Side-chain replacements in a minibinder against dual specificity protein phosphatase 26

The starting design was a helical minibinder of 72 residues, modelled with its third helix lying against dual specificity protein phosphatase 26 from Characoidei. The target sequence may represent a single domain.

Target: MTTPKNKHGLVEIKALENLLDTCKLDLTAVDEVWPNLYIGNVAIAQNKTTLKKMGITHILNAAHSKQGSIGDQSYYGEEFVYCGIPAEDSSKFDLSVHFKPASDFIHKALKKKNGKVLVHCIMGVSRSSTLVLAYLMLCHRLTLRSAIQKVIRRRAIYPNRNFLSLLLELDTQLQRKRMLCPIL

Starting binder: MTQEEIFQFYKKELKGEVKKVLKETSSDEEAEKRLKKLWKKFKKRVEKELTPVQLDALDEYVWYLMRQLRSQ

In silico complex, binder last:
Amino acid sequence: MTTPKNKHGLVEIKALENLLDTCKLDLTAVDEVWPNLYIGNVAIAQNKTTLKKMGITHILNAAHSKQGSIGDQSYYGEEFVYCGIPAEDSSKFDLSVHFKPASDFIHKALKKKNGKVLVHCIMGVSRSSTLVLAYLMLCHRLTLRSAIQKVIRRRAIYPNRNFLSLLLELDTQLQRKRMLCPIL
Amino acid sequence: MTQEEIFQFYKKELKGEVKKVLKETSSDEEAEKRLKKLWKKFKKRVEKELTPVQLDALDEYVWYLMRQLRSQ
Repeated sequence: MTTPKNKHGLVEIKALENLLDTCKLDLTAVDEVWPNLYIGNVAIAQNKTTLKKMGITHILNAAHSKQGSIGDQSYYGEEFVYCGIPAEDSSKFDLSVHFKPASDFIHKALKKKNGKVLVHCIMGVSRSSTLVLAYLMLCHRLTLRSAIQKVIRRRAIYPNRNFLSLLLELDTQLQRKRMLCPIL
Repeated sequence: MTQEEIFQFYKKELKGEVKKVLKETSSDEEAEKRLKKLWKKFKKRVEKELTPVQLDALDEYVWYLMRQLRSQ
């Protein structure tokens, strides 16, 4: 007997993948997916001149590298606030432990006058997009499906299945919390 | 060729090889297994010409293409 799989989880993941696949946008270096909130690739993240022109003030690197520099606070200097998360785009990495800290970083930054946040990884489709979806769910009370619909209007994103499963778990937790203590 | 031009050349070549695998497979499980083998061989072939960041980008690109091209 193989390790049990959650058949309802797979059906839900397939439904999310179908929703994500409705996006026909070409992948670009960076897109504004929510007011003053950007998802981008490593190339745009390393281009400080362009980031300054965009007015980016905060950088969340979801591919922070211990071995090779994909950026750190020293690289960005005093002009940018940097947060690095050493996430792996893999079937086993538990990105959910970072949902709250990443969301707090984004939220705090966006509440500042002129705050603009870049959330990036290597391609800007999986790790970074997952953290942005979690932020929208946690801080703007969107369902996972609604958060995806908002983001795919601006950028093609492809969270891996592990990350979609983690987002589904978050969605269930938030839905239960709202049922037990509803506002209105 | 510049480092960026070398990367774009291999990115295009990798896309062609991934497309071939996806055309030859019908299940996600079989496609994933073959794409893991493809990436292993491709990486070994090109790794001395690309930076570590570029190799990580191509690794992610394989799985991005699987999702984008195998629409359901």

Along that helix, Val53 touched target Ile70, Tyr61 rested on target Met123, and Tyr64 lay against target Leu27, Met123 and Tyr158. Glu60 formed a salt bridge with target Arg127 and a hydrogen bond to the backbone of target Met123, although it sat near the similarly charged target Asp89. Arg67 paired with target Asp21, and Asp28, on the second helix, with target Lys14.

All structures and outcomes here came from prediction, and no binding was measured. Each mutant was made from, and compared with, the best design so far, called the incumbent. Replacements always refer to binder residues.

1. The mutant Tyr64 to Ser had diminished predicted binding. The tyrosine ring had reached target Leu27, Met123 and Tyr158, and the mutant could not be placed reliably. Serine was probably too small to cover this largely nonpolar patch.

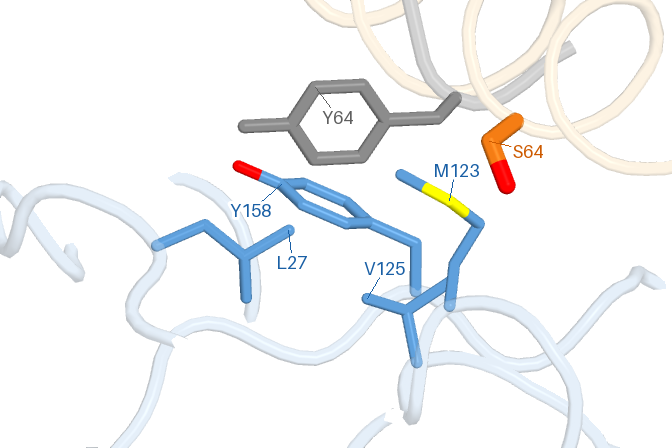
Tyr64 to Ser near target Leu27, Met123, Val125 and Tyr158, with the old side chain gray, the new one orange and target residues blue. Each close-up shows one of several predicted models, with close polar atoms joined by dashes; the discussion ignores those that don't recur across predictions.

2. With Asp28 to Thr, Ala57 to Lys and Tyr64 to Gln in place, the binder was predicted to underperform the incumbent. Its position became uncertain. The replacements removed the charge that paired with target Lys14, put a charge beside the hydrophobic target Ile122 and Met123, and exchanged a ring for a polar amide. Any of these could have contributed.

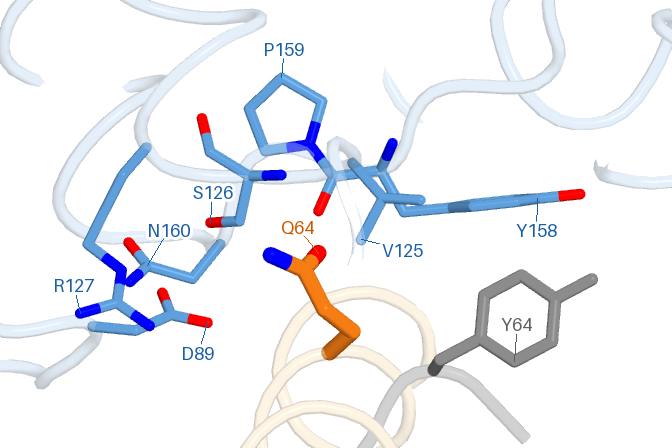
Tyr64 to Gln, laid onto the earlier pose, with target residues including Val125 and Tyr158.

3. Val53 to Leu, Glu60 to Arg and Tyr61 to Ala brought computed binding below the incumbent's. No dependable arrangement emerged. Arginine at 60 would face the like charge of target Arg127, alanine would give up the ring that covered target Met123, and leucine would add bulk beside target Ile70.

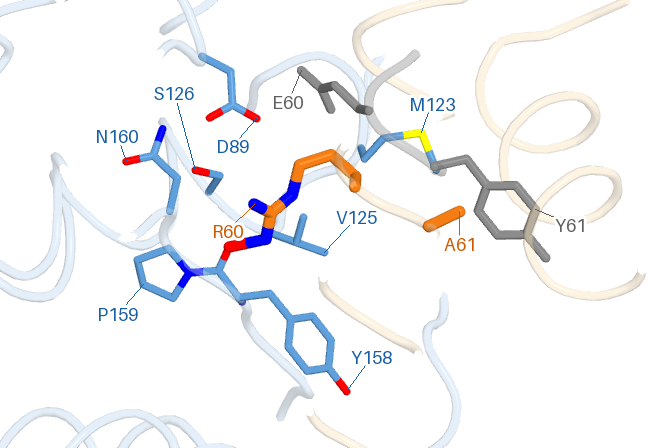
Glu60 to Arg and Tyr61 to Ala near target Asp89, Met123 and Val125.

4. The effect of Glu60 to Lys with Gln72 to Asp was to reduce predicted binding. The docking was again unresolved. Gln72 had made no lasting contact, so suspicion fell on the charge reversal at 60. Pairing with target Arg127 seemed to matter more than escaping repulsion from target Asp89.

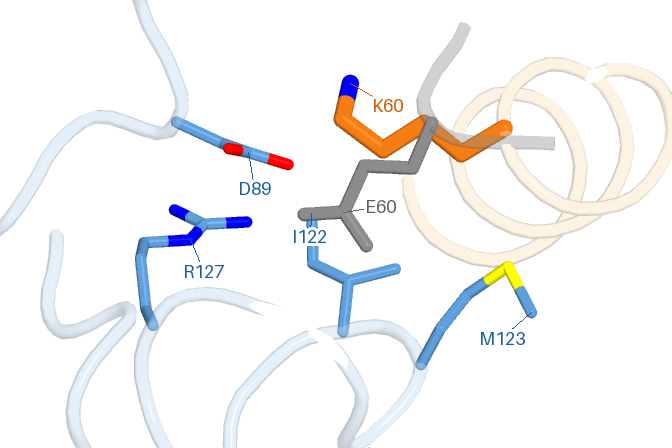
Glu60 to Lys among target Asp89, Ile122, Met123 and Arg127.

5. Predicted affinity was compromised by Glu60 to Phe with Tyr64 to Met. This mutant also lacked a trustworthy placement. Methionine kept position 64 hydrophobic, but phenylalanine could reproduce neither the salt bridge to target Arg127 nor the hydrogen bond to target Met123.

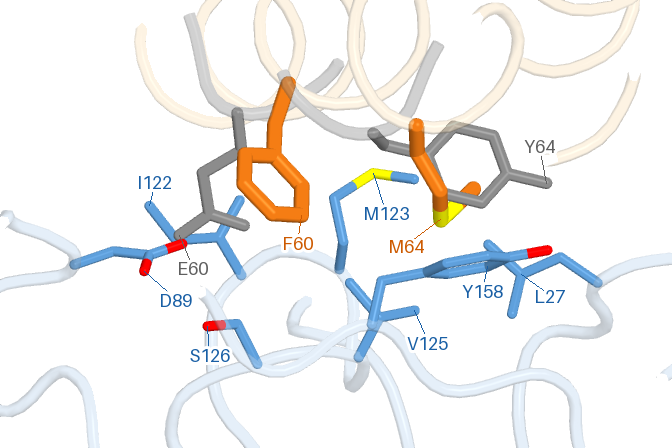
Glu60 to Phe and Tyr64 to Met near target Leu27, Asp89, Met123 and Tyr158.

6. The mutant Glu32 to Phe with Tyr64 to Met had greatly enhanced predicted binding. Glu32, on the second helix, had made no steady contact, whereas Phe32 lay against target Arg161, a favorable neighbor for an aromatic ring. Met64 kept target Met123 and Tyr158 but lost Leu27. Binder Glu29 gained a salt bridge to target Arg161, and binder Gln68 met target Tyr158. Neither replacement was isolated, but methionine was evidently acceptable at 64 in this setting. This mutant became the incumbent.

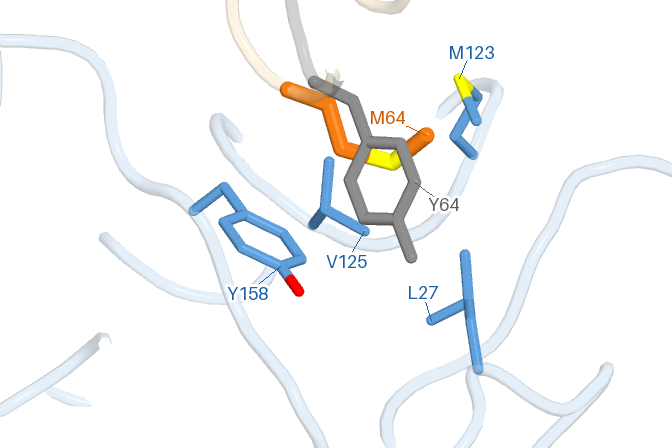
Tyr64 to Met beside target Leu27, Met123, Val125 and Tyr158.

7. With Arg67 to Lys and Ser71 to Gly, the binder was predicted to fall far short of the incumbent. Arg67 had bridged target Glu17 and Asp21 and leaned on Tyr158, while Ser71 touched target Asp21. The mutant found no convincing position. Lysine kept the charge but lacked arginine's flat, hydrogen-bonding tip, and glycine may have loosened the binder's tail.

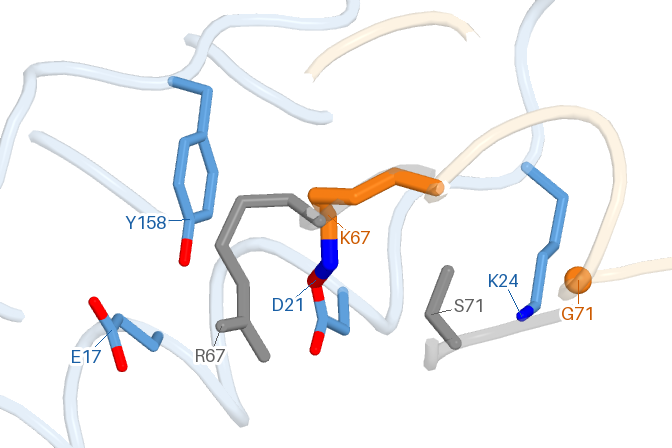
Arg67 to Lys and Ser71 to Gly near target Glu17, Asp21, Lys24 and Tyr158.

8. Met64 to Tyr, Gln68 to Arg and Ser71 to Asn lowered computed binding. Tyr64 regained target Leu27. Arg68 kept glutamine's hydrogen bond to target Tyr158 and added one to the backbone of target Leu25, though it no longer nestled against the ring. Asn71 bonded to target Asp21. These mostly favorable contacts did not explain the decline.

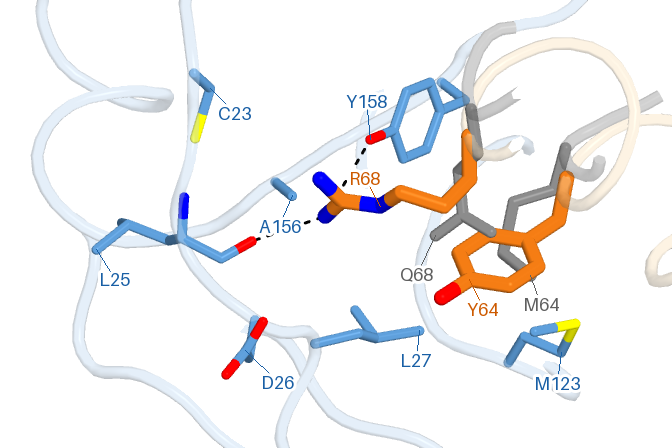
Met64 to Tyr and Gln68 to Arg near target Leu25, Leu27, Met123 and Tyr158.

9. The effect of Ala57 to Met was to reduce predicted binding. Alanine had only grazed target Ile122 and Met123, and methionine settled against Ile122 alone. The longer side chain apparently found little to occupy in this pose, though that hardly accounted for a loss.

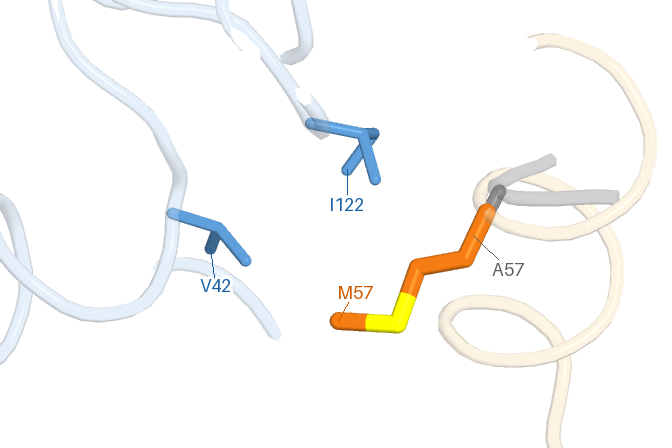
Ala57 to Met beside target Val42 and Ile122.

10. Predicted affinity was severely compromised by Arg67 to Thr with Ser71 to Glu. The complex was poorly defined. Threonine could not maintain the salt bridges to target Glu17 and Asp21, and glutamate would bring a like charge toward Asp21. Both changes seemed ill suited to this acidic patch.

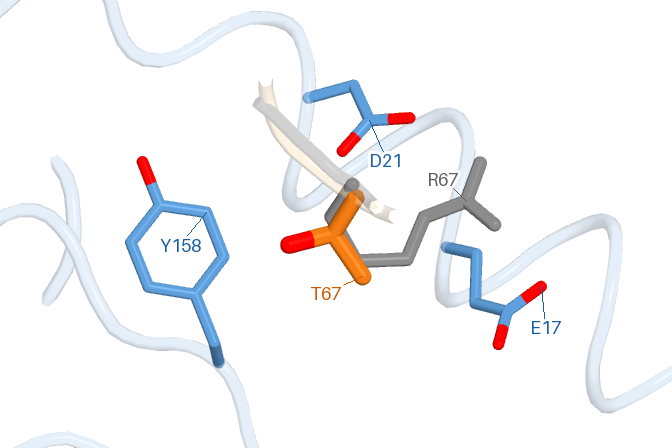
Arg67 to Thr, laid onto the earlier pose, near target Glu17, Asp21 and Tyr158.

11. The mutant Asp56 to Leu, Met64 to Tyr and Gln68 to Arg had enhanced predicted binding. The binder shifted on the target. Leu56 gave up aspartate's salt bridge to target Arg127 but offered target Ile122 a hydrophobic partner. Tyr64 lay among target Leu27, Val125 and Tyr158 and hydrogen-bonded to the backbone of Ala156. Arg68 bonded to the backbone at target Leu20 and Cys23.

Elsewhere, binder Val53 met target Val42, Arg67 bonded to the backbone of target Tyr158, Glu60 moved from target Met123 to Ile122, and Glu29 lost target Arg161. Mutant 8 had shared the replacements at 64 and 68, so the difference lay in gaining Leu56, keeping Ser71, or both. This mutant became the incumbent.

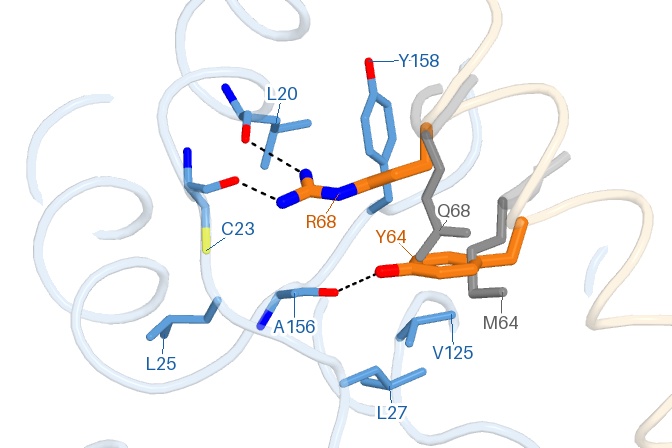
Met64 to Tyr and Gln68 to Arg with target Leu20, Cys23, Leu27, Val125, Ala156 and Tyr158.

12. With Leu56 to Ile, Glu60 to Leu and Arg68 to Lys, the binder was predicted to underperform the incumbent badly. It could not be docked with assurance. Leucine at 60 removed the charge facing target Arg127, lysine was less equipped to bridge the backbone at target Leu20 and Cys23, and isoleucine altered the shape presented to target Ile122. Their shares could not be separated.

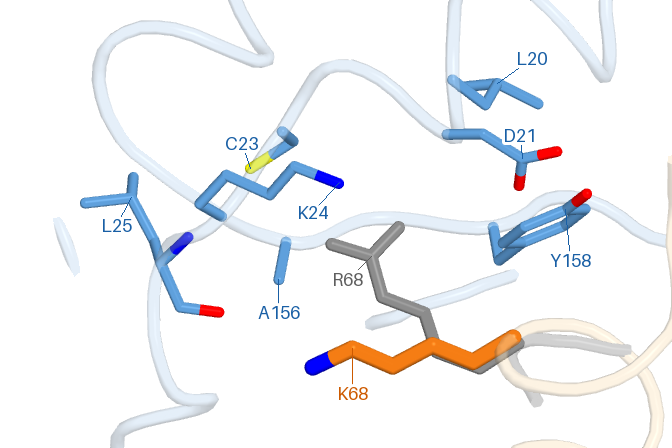
Arg68 to Lys, laid onto the earlier pose, near target Leu20, Cys23 and Tyr158.

13. Val53 to Ala with Tyr64 to Phe sent computed binding far below the incumbent's. The placement became unreliable. Alanine shortened the side chain touching target Val42, and phenylalanine lacked the hydroxyl presumed to bond to target Ala156. Since methionine had served at 64 earlier, any need for that hydroxyl probably belonged to the shifted pose.

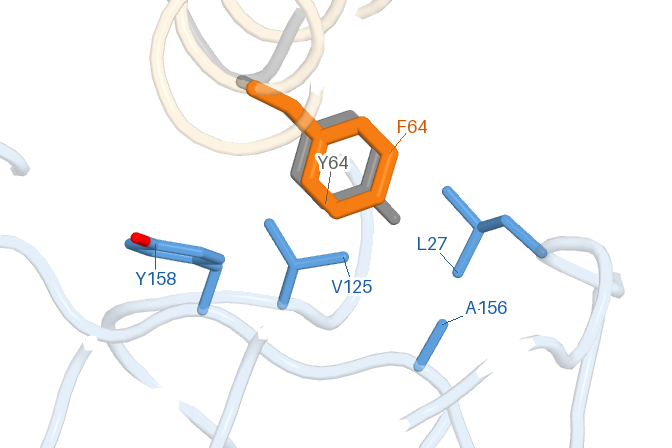
Tyr64 to Phe among target Leu27, Val125, Ala156 and Tyr158.

14. The effect of Ala57 to Met, on the current incumbent, was to raise predicted binding greatly. Where alanine had merely brushed target Ile122 and Met123, methionine now fitted among target Asn41, Val42, Ala43, Ile122 and Met123. Binder Arg68 also gained a hydrogen bond to the backbone of target Ile157. The same replacement had lost ground in mutant 9, so the intervening shift had probably brought this hollow within reach. This mutant became the incumbent.

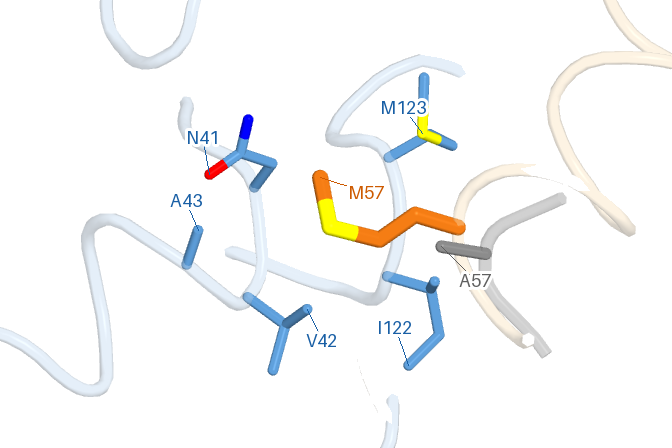
Ala57 to Met among target Asn41, Val42, Ala43, Ile122 and Met123.

15. Predicted affinity was heavily compromised by Met57 to Arg, Glu60 to Met and Tyr61 to Trp. No credible pose remained. Arginine would push a charge into the mostly nonpolar hollow, methionine could not pair with target Arg127, and tryptophan might crowd target Met123.

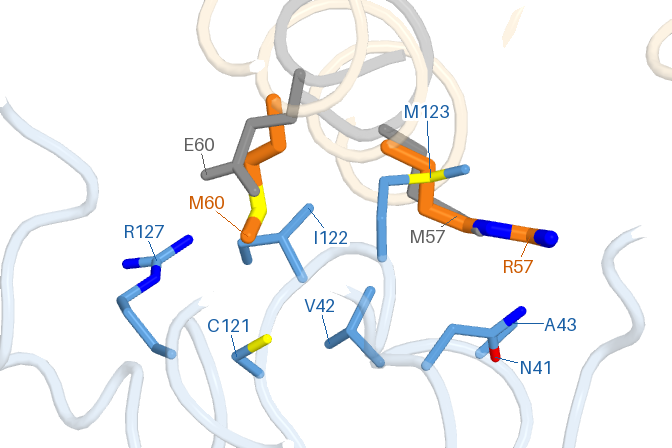
Met57 to Arg and Glu60 to Met, laid onto the earlier pose, near target Val42, Ile122, Met123 and Arg127.

16. The mutant Glu60 to Asp with Arg67 to Leu had greatly diminished predicted binding. Asp60 preserved the salt bridge to target Arg127 and touched target Ile122 and Met123. Leu67 still touched target Tyr158, but lost arginine's hydrogen bond to its backbone and the contacts with target Pro159 and Asn160. Position 67 was thus the likelier cause, although the shorter acid was not tested alone.

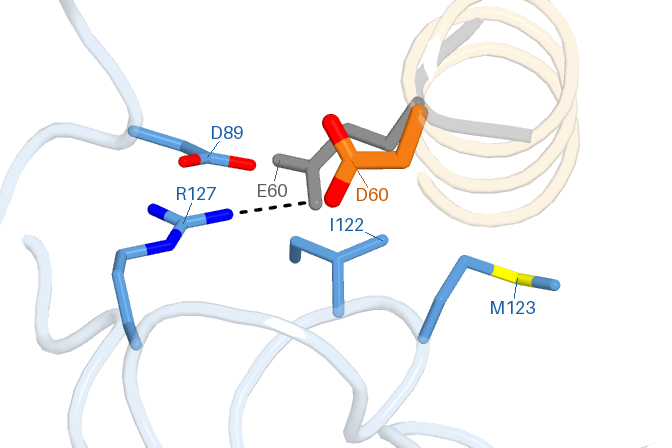
Glu60 to Asp among target Asp89, Ile122, Met123 and Arg127.

17. With Glu29 to Ile, Leu56 to His and Arg68 to Tyr, the binder was predicted to trail the incumbent by a wide margin. Position 29 stayed clear of the target, and His56 still touched target Ile122. Tyr68 bonded to target Asp26 in place of the backbone at Cys23 and Ile157. The binder moved, and Tyr64 lost target Val125 and Ala156, while Arg67 lost its backbone bond to target Tyr158. New contacts from Arg67 and Ser71 to target Asp21, and from Ser71 to target Lys24, apparently did not compensate.

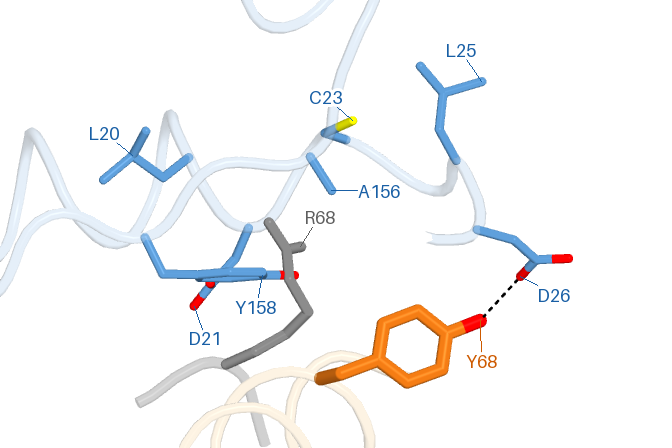
Arg68 to Tyr near target Cys23, Asp26 and Tyr158.

18. Arg68 to Trp put computed binding far below the incumbent's. Tryptophan only skimmed target Leu25, Asp26 and Tyr158, and the bonds to the backbone at target Cys23 and Ile157 disappeared. The binder again moved. Ser71 came against target Asp21, but Tyr64 lost target Val125 and Ala156, and Arg67 lost target Asn160. This single replacement suggested that Arg68 held its neighbors in register.

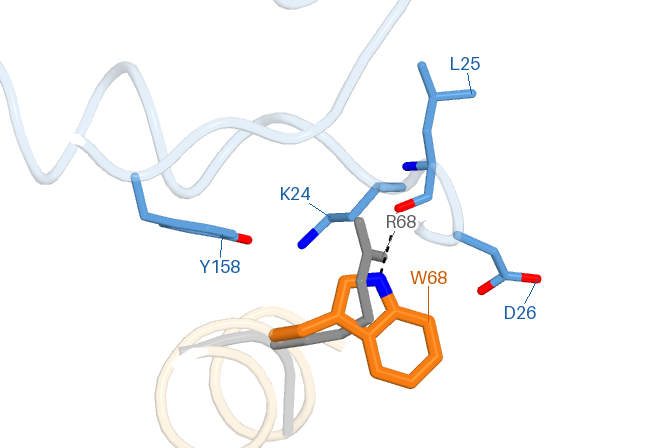
Arg68 to Trp, with the old binder laid onto the new pose, near target Lys24, Leu25, Asp26 and Tyr158.

The best design overall was mutant 14, with a confidently modelled interface and predicted binding far above that of the start. It carried Glu32 to Phe, Asp56 to Leu, Ala57 to Met and Gln68 to Arg, with tyrosine restored at 64.

Final binder: MTQEEIFQFYKKELKGEVKKVLKETSSDEEAFKRLKKLWKKFKKRVEKELTPVQLLMLDEYVWYLMRRLRSQ

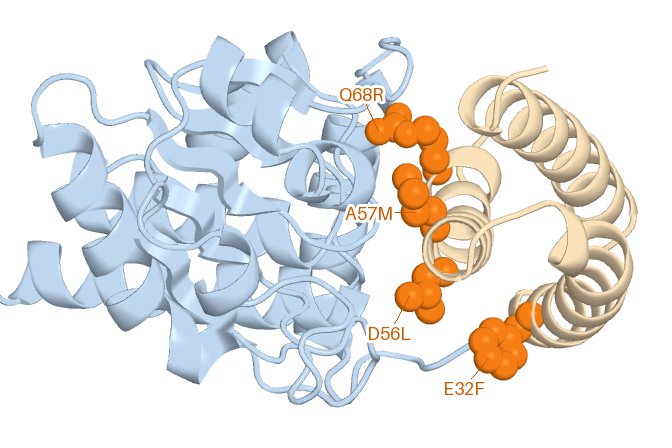
The final complex, with the target pale blue, the binder pale orange and side chains that differ from the start as orange spheres.

The predictions favored a binder whose third helix carried the interface. One stretch was hydrophobic, with Val53 against target Val42, Leu56 against target Ile122, Tyr61 against target Met123, and Met57 in the hollow among target Val42, Ala43, Ile122 and Met123. Methionine paid off there only after the pose had shifted. Position 60 appeared to need an acid facing target Arg127, despite the nearby target Asp89. Position 64 suited a large, mainly nonpolar side chain, in the final pose a tyrosine that also bonded to the backbone of target Ala156.

Farther along, the predictions favored arginines at 67 and 68, bonding to the target backbone at Tyr158 and at Cys23 and Ile157 respectively, with Ser71 bonding to target Asp21. Phe32 arrived with a large predicted gain but made no steady contact in the final complex, so its role remained unclear.

The predictions disfavored serine at 64 and tryptophan at 68, each tested alone. On the weaker evidence of combined replacements, they also argued against positive charge at 57, positive or nonpolar side chains at 60, and giving up the arginine at 67.